Engineer: The target is ATP synthase subunit delta from Bacillota, possibly just one domain of it.

Target sequence: MMNHAVARRYARALFELAQEKGLLDQVNRELELVVSMYETDSYLRAFMNDQRISPSQKRKVLASVLEGKVSPLVLHFLYVVVQKRREPHLPSMYRAFQDLANEAMGVVEVEVRSAVPLAEETARNLEAKLTTKLGKRVKLRTQVAPELIGGLAVRVGDTLMDGSVRTRLRRMHERLISAQSNVIEG

Starting minibinder: DSESEEESELMELLIKMIRKLFKRLDKNAPNLSPEERSLAKLKIVREAYAAAKGGPEAFYEAMKEMEAQ

Here is the predicted structure of the unmutated complex.
Amino acid sequence: MMNHAVARRYARALFELAQEKGLLDQVNRELELVVSMYETDSYLRAFMNDQRISPSQKRKVLASVLEGKVSPLVLHFLYVVVQKRREPHLPSMYRAFQDLANEAMGVVEVEVRSAVPLAEETARNLEAKLTTKLGKRVKLRTQVAPELIGGLAVRVGDTLMDGSVRTRLRRMHERLISAQSNVIEG
Amino acid sequence: DSESEEESELMELLIKMIRKLFKRLDKNAPNLSPEERSLAKLKIVREAYAAAKGGPEAFYEAMKEMEAQ
Repeated sequence: MMNHAVARRYARALFELAQEKGLLDQVNRELELVVSMYETDSYLRAFMNDQRISPSQKRKVLASVLEGKVSPLVLHFLYVVVQKRREPHLPSMYRAFQDLANEAMGVVEVEVRSAVPLAEETARNLEAKLTTKLGKRVKLRTQVAPELIGGLAVRVGDTLMDGSVRTRLRRMHERLISAQSNVIEG
Repeated sequence: DSESEEESELMELLIKMIRKLFKRLDKNAPNLSPEERSLAKLKIVREAYAAAKGGPEAFYEAMKEMEAQ
């Protein structure tokens, strides 16, 4: 069975409930928090993935750890994941949920490639400018691509593109590359 | 088999100790913010699980130390 199919099914169920309750942004943030803990703490990840610990016991530990940190909706979702032994799919579930939530909230994910690491302030300014130009909330995904000869390469994912969004991004990309090349040389 | 049963018993002891330490934390530090309480409980889970990986003797010694705090 493909991991993507399971993750998409769980993510869609959570998404539909979150959308119905007007909690998409909140659930997205809370799920990010939980998955970040799962991915960055090797012992917590090992605990969650340990089949010798019963689902009931894991749920009690999770309830205590996450009390006051996540909504009941997210906590209940995690109970289902644990009951069905789907803990290894949590990162994929978050990614699938994020895609659904971004689409529903009108968020455009923009890939930015740069020859050198993008400074945090520059990334924030670019995100704000793109948000203004596109009329949609922009989330940047940055990547260092040393093969670029200065400037930035900006790309909108195919699944989120329409003609007007693509055109505006293309024009902005050309202006940003021109300005950045002058700065880099100086 | 007997290795699987020993590991299962160790995991049961692990969970009992974690929950005991959670209750102690809640009783002894009731004024922690949700953030502080969550981090403290995650530390308990991490340390208890790490100790259990070292086997029953290491686990019991680590848990005695954690309870003394």

Analyst: Every structure and every effect on binding described here comes from computation, not from an experiment.

Engineer: The first round is M11E+V45I. Binder M11, in helix 1, rests against target R52 and I53, and V45, in helix 2, against target L44 and F47. Is binding tightened or loosened?

Analyst: Greatly loosened, by the look of the prediction. The variant has no reliable placement on the target. Putting a charge beside nonpolar I53 may be costly, or isoleucine may crowd position 45; the two effects can't be separated.

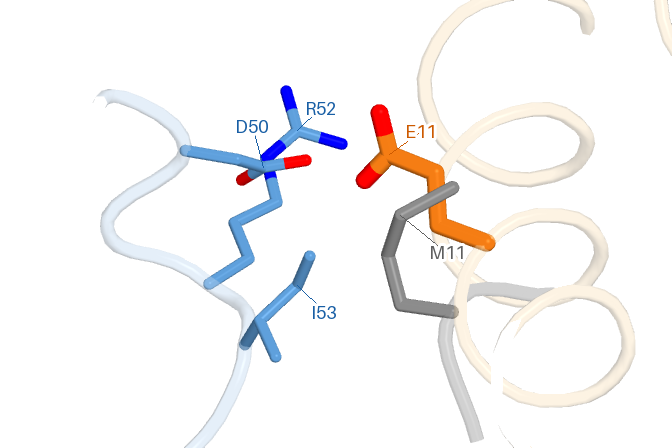
M11E beside target D50, R52 and I53, with the old side chain gray, the new one orange and target residues blue. Throughout, dashed lines are the polar contacts of just the one model drawn; the text counts only contacts that most of the models share.

Engineer: In helix 2, binder P34 touches target G68, and E35 grazes target K69. Does P34A+E35S bind more tightly or more loosely than the starting design?

Analyst: More tightly, as modelled, so it becomes the parent sequence. A34 keeps the G68 contact, and S35 forms a hydrogen bond to K69. That bond may help, as may removing proline's backbone constraint beside this target loop.

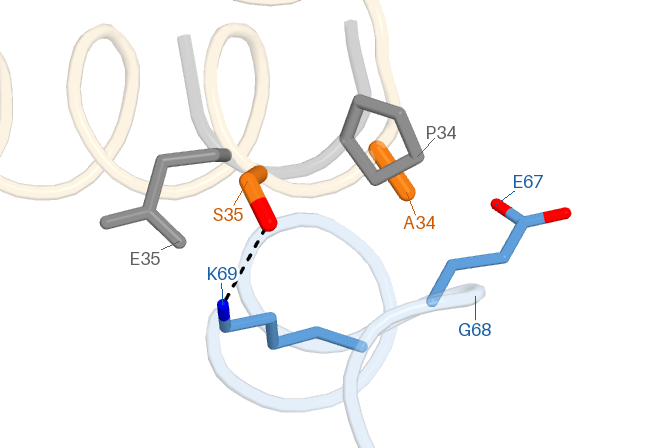
P34A+E35S beside target E67, G68 and K69.

Engineer: A34Q+V45R replaces the binder's alanine at target G68 and its valine at target L44 and F47. Describe the predicted binding consequence.

Analyst: Decline, and a large one. No dependable complex emerges. A long, charged arginine seems ill suited to that hydrophobic patch, though glutamine could contribute too.

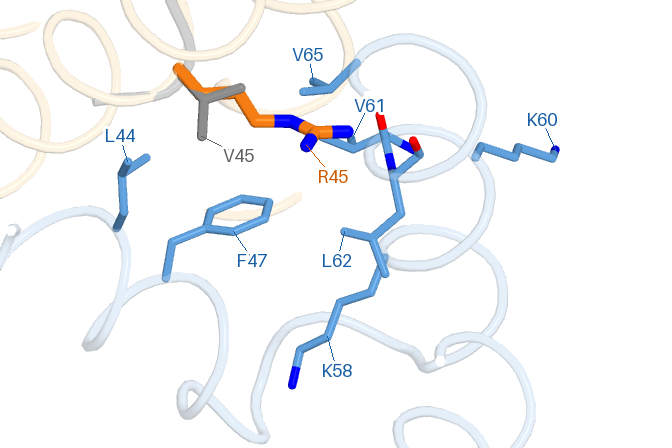
V45R laid onto the parent sequence's pose, with target L44, F47, K58, K60, V61, L62 and V65.

Engineer: Binder R19, in helix 1, sits near the likewise positive target K60, and A50, in helix 2, touches target Y43. Can I order R19M+A50M without worrying about losing binding?

Analyst: Yes, binding is predicted to improve, and both changes enter the parent sequence. M19 lies against target V61, while M50 still meets Y43. Trading charge repulsion for a nonpolar contact is a plausible reason, but this round alone can't divide the credit.

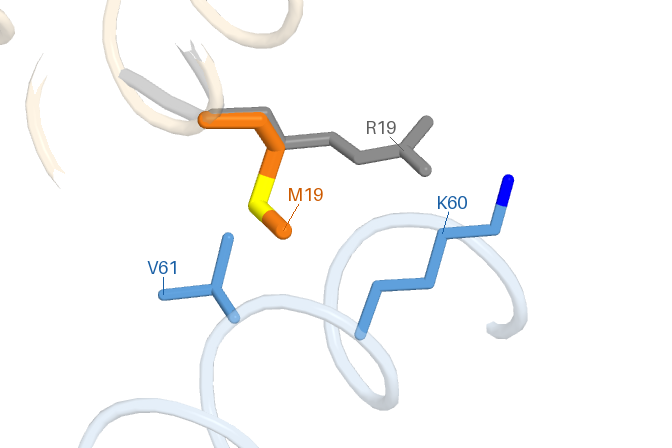
R19M beside target K60 and V61.

Engineer: Binder S35 hydrogen-bonds to target K69. Binder R46, in helix 2, forms a salt bridge with target D41 and leans on Y43 and L44. Does S35Y+R46M weaken binding?

Analyst: Yes, predicted binding falls sharply. Y35 only brushes K69, and M46 touches D41 and Y43 with no charge to pair. Binder V45 also loses target L44, and binder K53 loses Y43. The missing hydrogen bond and salt bridge are the likely costs.

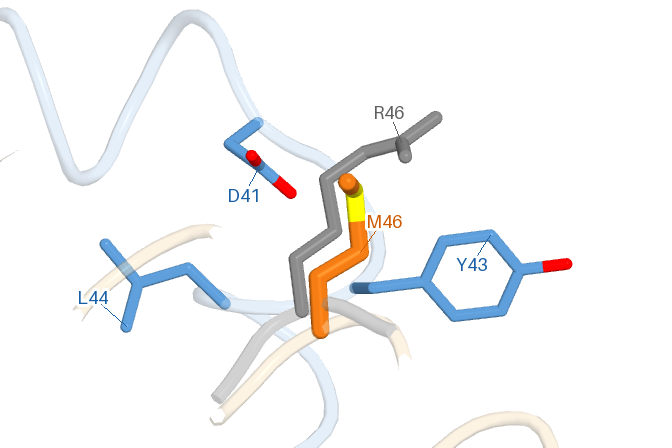
R46M beside target D41, Y43 and L44.

Engineer: In helix 2, binder Y49 spans target Y43, A46 and F47 and hydrogen-bonds to D50, while binder K53 touches Y43. With Y49V+K53W, is binding tightened or loosened?

Analyst: Much loosened, in the prediction. V49 retains Y43 and F47 but reaches neither A46 nor D50, and W53 stays on Y43. Valine probably can't replace tyrosine's broad ring and hydroxyl, and the tryptophan doesn't appear to compensate.

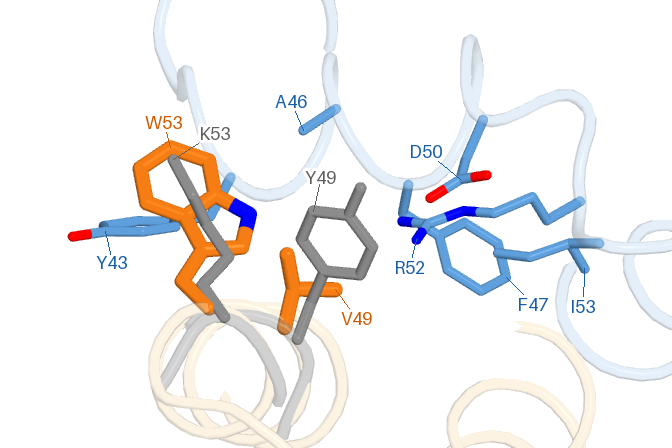
Y49V+K53W with target Y43, A46, F47, D50, R52 and I53.

Engineer: In helix 1, binder E12 just reaches target Q57, and L14 skims target F47 and I53. Does E12D+L14I bind more tightly or more loosely than the parent sequence?

Analyst: Far more loosely, as computed. D12 gains a hydrogen bond to Q57, but I14 has no lasting target contact. Binder V45 and R46 both lose target L44, and binder K53 loses target Y43. Those losses in the other helix suggest a shift in how the binder sits.

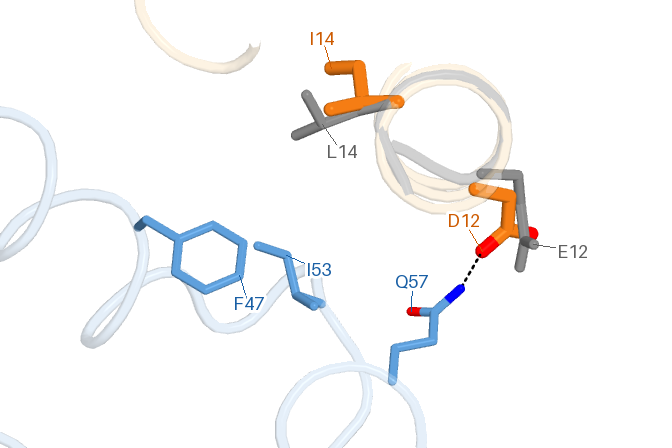
E12D+L14I beside target F47, I53 and Q57.

Engineer: L14V+V45F alters the binder's leucine at the edge of target F47 and I53, and its valine on target L44 and F47. A verdict on the modelled effect on binding?

Analyst: Decline, a steep one. V14 makes no stable contact, and F45 meets target Y43 and F47, leaving L44. Binder I15 trades target F47 for V61, and binder L42 loses target M37 and L44. The bulky ring may be pushing its neighbours off their partners.

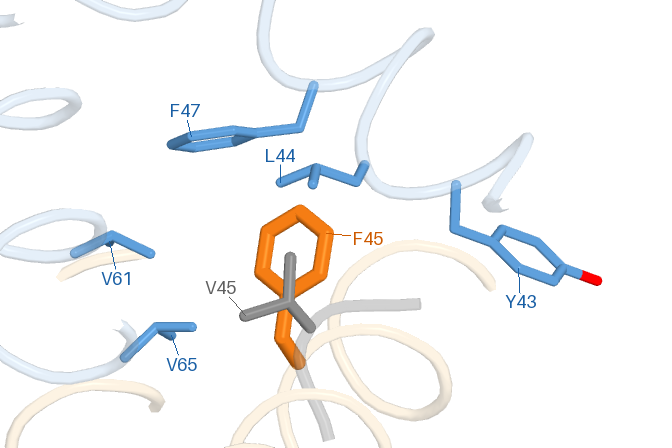
V45F among target Y43, L44, F47, V61 and V65.

Engineer: In helix 2, binder K41 hydrogen-bonds to target S64 and touches V65, while binder L42 nestles among target M37, L44 and V65. Can I order K41N+L42F without risking binding?

Analyst: No, binding is expected to drop a long way. N41 keeps V65 and bonds to the backbone of S64. F42 keeps M37 and L44 but exchanges V65 for target D41. Binder S35 also loses its bond to target K69, and binder K53 its contact with target Y43. The ring may fit leucine's niche poorly, though shortening residue 41 could matter too.

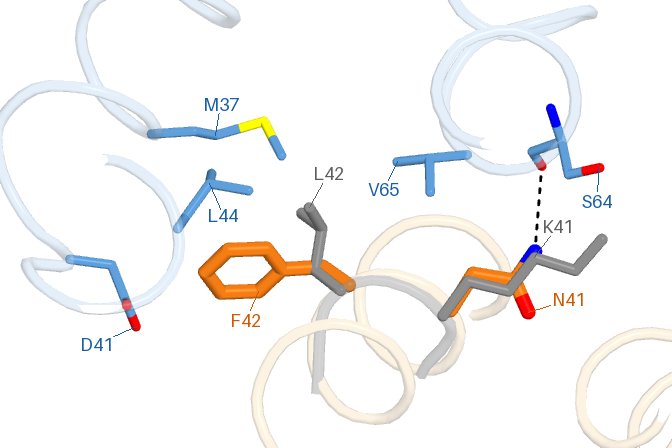
K41N+L42F with target M37, D41, L44, S64 and V65.

Engineer: Also in helix 2, binder S38 hydrogen-bonds to the backbone of target V65 and touches K69, whereas binder L39 has no regular target partner. Does S38T+L39Q weaken binding?

Analyst: No, predicted binding looks about the same, and the parent sequence stays. T38 keeps the backbone bond, presumably because it also carries a hydroxyl, and Q39 remains unengaged. Residue 38 loses K69 and binder R46 loses target L44, at little apparent cost.

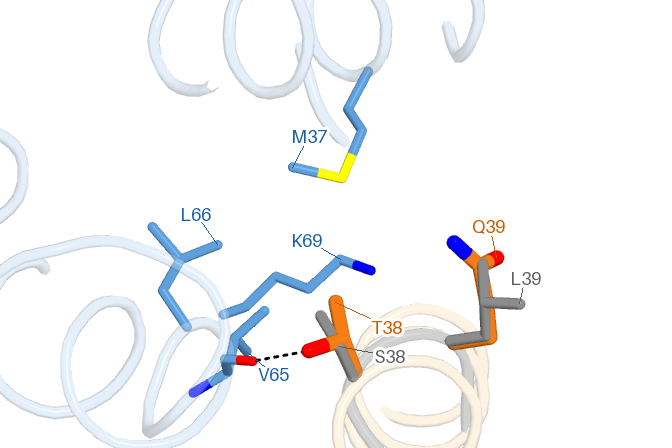
S38T+L39Q near target M37, V65, L66 and K69.

Engineer: In helix 1, binder I15 contacts target F47, I53 and Q57, and binder F22 covers target V61, S64 and V65. Does I15T+F22Y tighten or loosen binding?

Analyst: It is predicted to loosen it severely, leaving no trustworthy bound structure. Each change brings a hydroxyl to a largely nonpolar contact. Burying those without hydrogen-bond partners would be costly, but either change could be responsible.

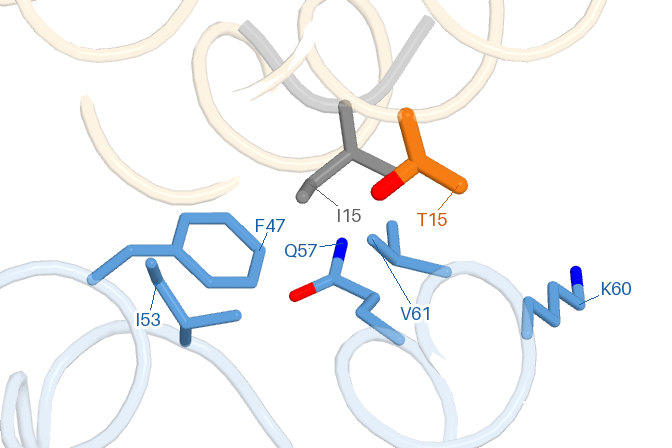
I15T with target F47, I53, Q57, K60 and V61.

Engineer: Binder L14 lightly touches target F47 and I53, and binder Y49 lies across target Y43, A46 and F47 while bonding to D50. Is L14M+Y49M tighter or looser than the parent sequence?

Analyst: Looser, as modelled. M14 settles against F47, and M49 keeps Y43, A46 and F47 but loses D50. The contacts of binder V45 and R46 with target L44, and of binder K53 with Y43, also go. Methionine seems to supply some of tyrosine's packing, but it lacks the hydroxyl that D50 accepts a bond from.

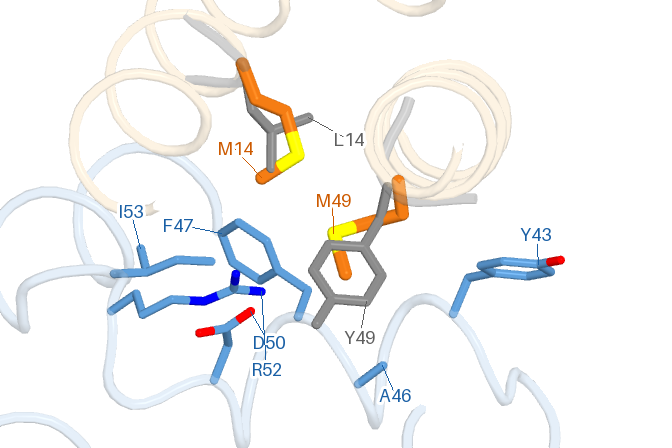
L14M+Y49M with target Y43, A46, F47, D50, R52 and I53.

Engineer: S38T+M50A changes the binder's serine at target V65 and K69, and its methionine at target Y43. What is the predicted effect on binding?

Analyst: None, near enough, so the parent sequence stands. T38 again bonds to the V65 backbone, and A50 still touches Y43. Since S38T appears in two neutral pairs, methionine at 50 looks dispensable, which suggests that R19M supplies most of the gain from R19M+A50M.

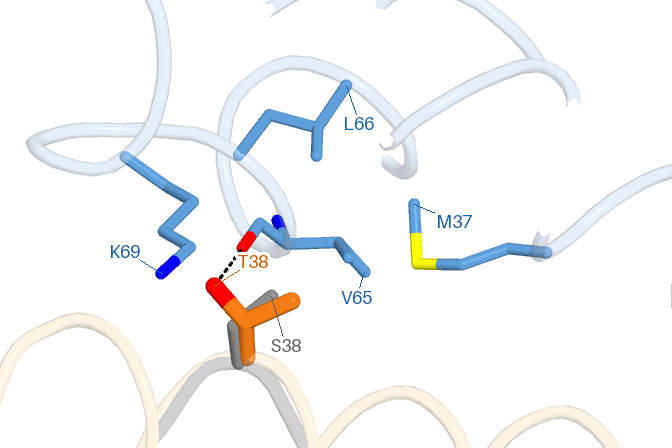
S38T near target M37, V65, L66 and K69.

Engineer: Binder E12 grazes target Q57, and binder V45 sits on target L44 and F47. Can I order E12R+V45T and count on keeping binding?

Analyst: No, the prediction is a drop. R12 still only grazes Q57, and T45 keeps both partners. Binder E7 even adds packing against target R52, and binder Y49 a bond to the backbone of target A46, so the contacts don't explain the loss. Threonine has valine's shape, but its hydroxyl may be unwelcome on this hydrophobic patch.

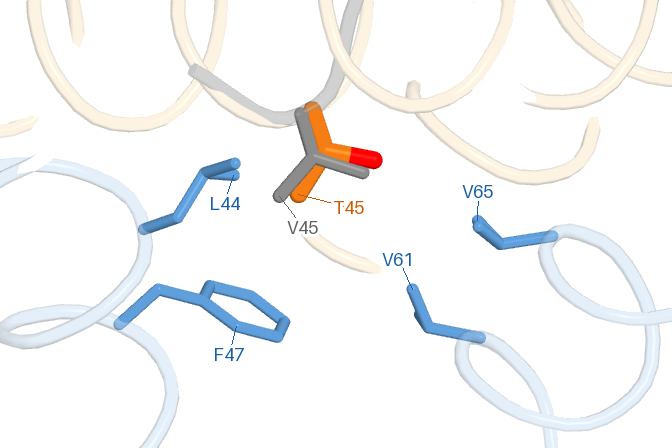
V45T among target L44, F47, V61 and V65.

Engineer: Binder R46 pairs with target D41, binder Y49 bonds to target D50, and both lean on the helix carrying target Y43. Does R46M+Y49F weaken binding?

Analyst: Yes, heavily, according to the prediction, which finds no convincing binding arrangement. The pair removes the charge and the hydroxyl that engage the two aspartates. Nonpolar bulk alone is probably not enough here.

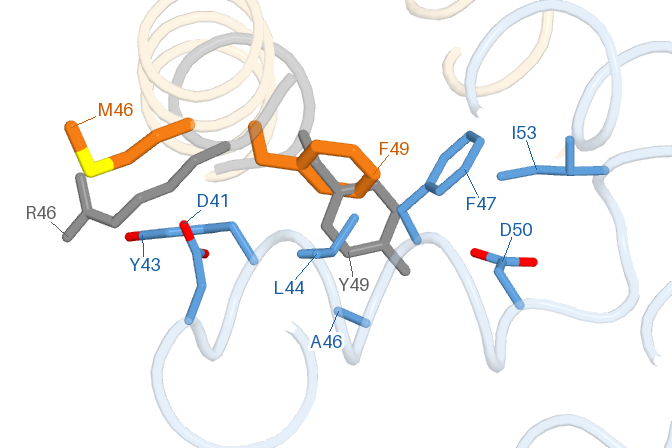
R46M+Y49F with target D41, Y43, L44, A46, F47, D50 and I53.

Engineer: Binder E7, in helix 1, makes a salt bridge with target R52, and binder L42 contacts target M37, L44 and V65. With E7Q+L42Y, is binding tightened or loosened?

Analyst: Loosened, by the look of the model. Q7 touches and hydrogen-bonds to R52, without the charge pairing. Y42 keeps M37 and L44 and bonds to target D41 but, like F42, leaves V65. Other contacts come and go, with binder V45 and R46 both losing L44. The new hydrogen bonds apparently don't repay the lost salt bridge and leucine's fit.

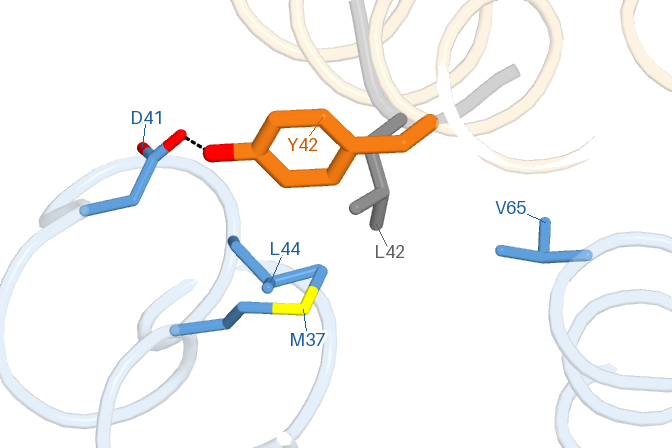
L42Y among target M37, D41, L44 and V65.

Engineer: Binder L14 borders target F47 and I53, and binder F22 lies over target V61, S64 and V65. Does L14R+F22H bind more tightly or more loosely than the parent sequence?

Analyst: Much more loosely, in the prediction. R14 brings a positive charge close to target R52. H22 hydrogen-bonds to S64 but gives up both valines. Repulsion and lost hydrophobic cover could each contribute.

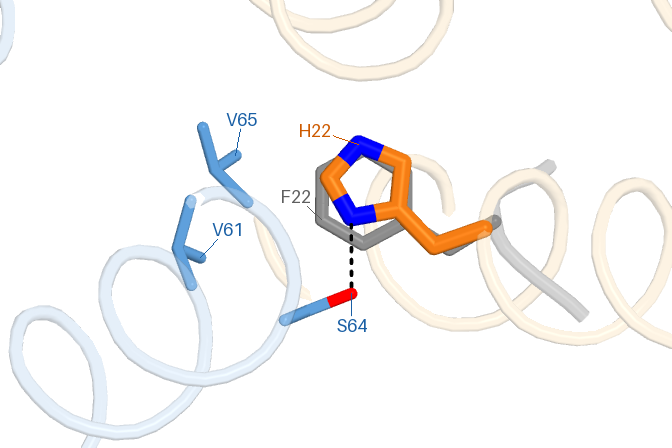
F22H beside target V61, S64 and V65.

Engineer: Which design comes out best overall?

Analyst: The one carrying R19M+P34A+E35S+A50M. It is predicted to bind far better than the start, with a confidently modelled interface.

Final sequence: DSESEEESELMELLIKMIMKLFKRLDKNAPNLSASERSLAKLKIVREAYMAAKGGPEAFYEAMKEMEAQ

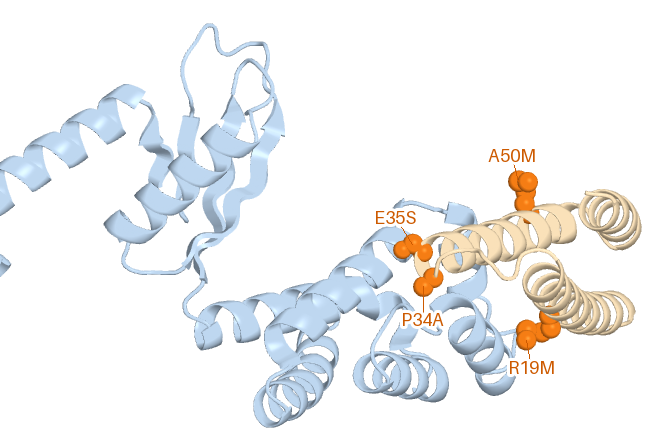
The whole final complex, with the target pale blue, the binder pale orange and the side chains that differ from the start as orange spheres.

Engineer: What does this target want from a binder?

Analyst: The predictions favor a closely fitted hydrophobic centre built from two helices. Binder M11, I15, M19 and F22 cover target F47, I53, V61 and V65, while binder L42 and V45 extend that cover to target M37 and L44. Leucine seems to suit position 42, and a small nonpolar side chain position 45.

Around that centre, they favor matched polar partners: binder E7 for target R52, R46 for target D41, the Y49 hydroxyl for target D50, K41 for target S64 and S35 for target K69. Position 38 can use serine or threonine to reach the target V65 backbone, and position 50 accepts alanine or methionine.

Because the changes come in pairs, single-position preferences remain inferences. With that limit, the predictions favor keeping binder L14 and avoiding positive charges near target K60 or R52, polar groups at binder 11, 15, 22 or 45, aromatic rings at 42 or 45, and nonpolar replacements for R46 or Y49.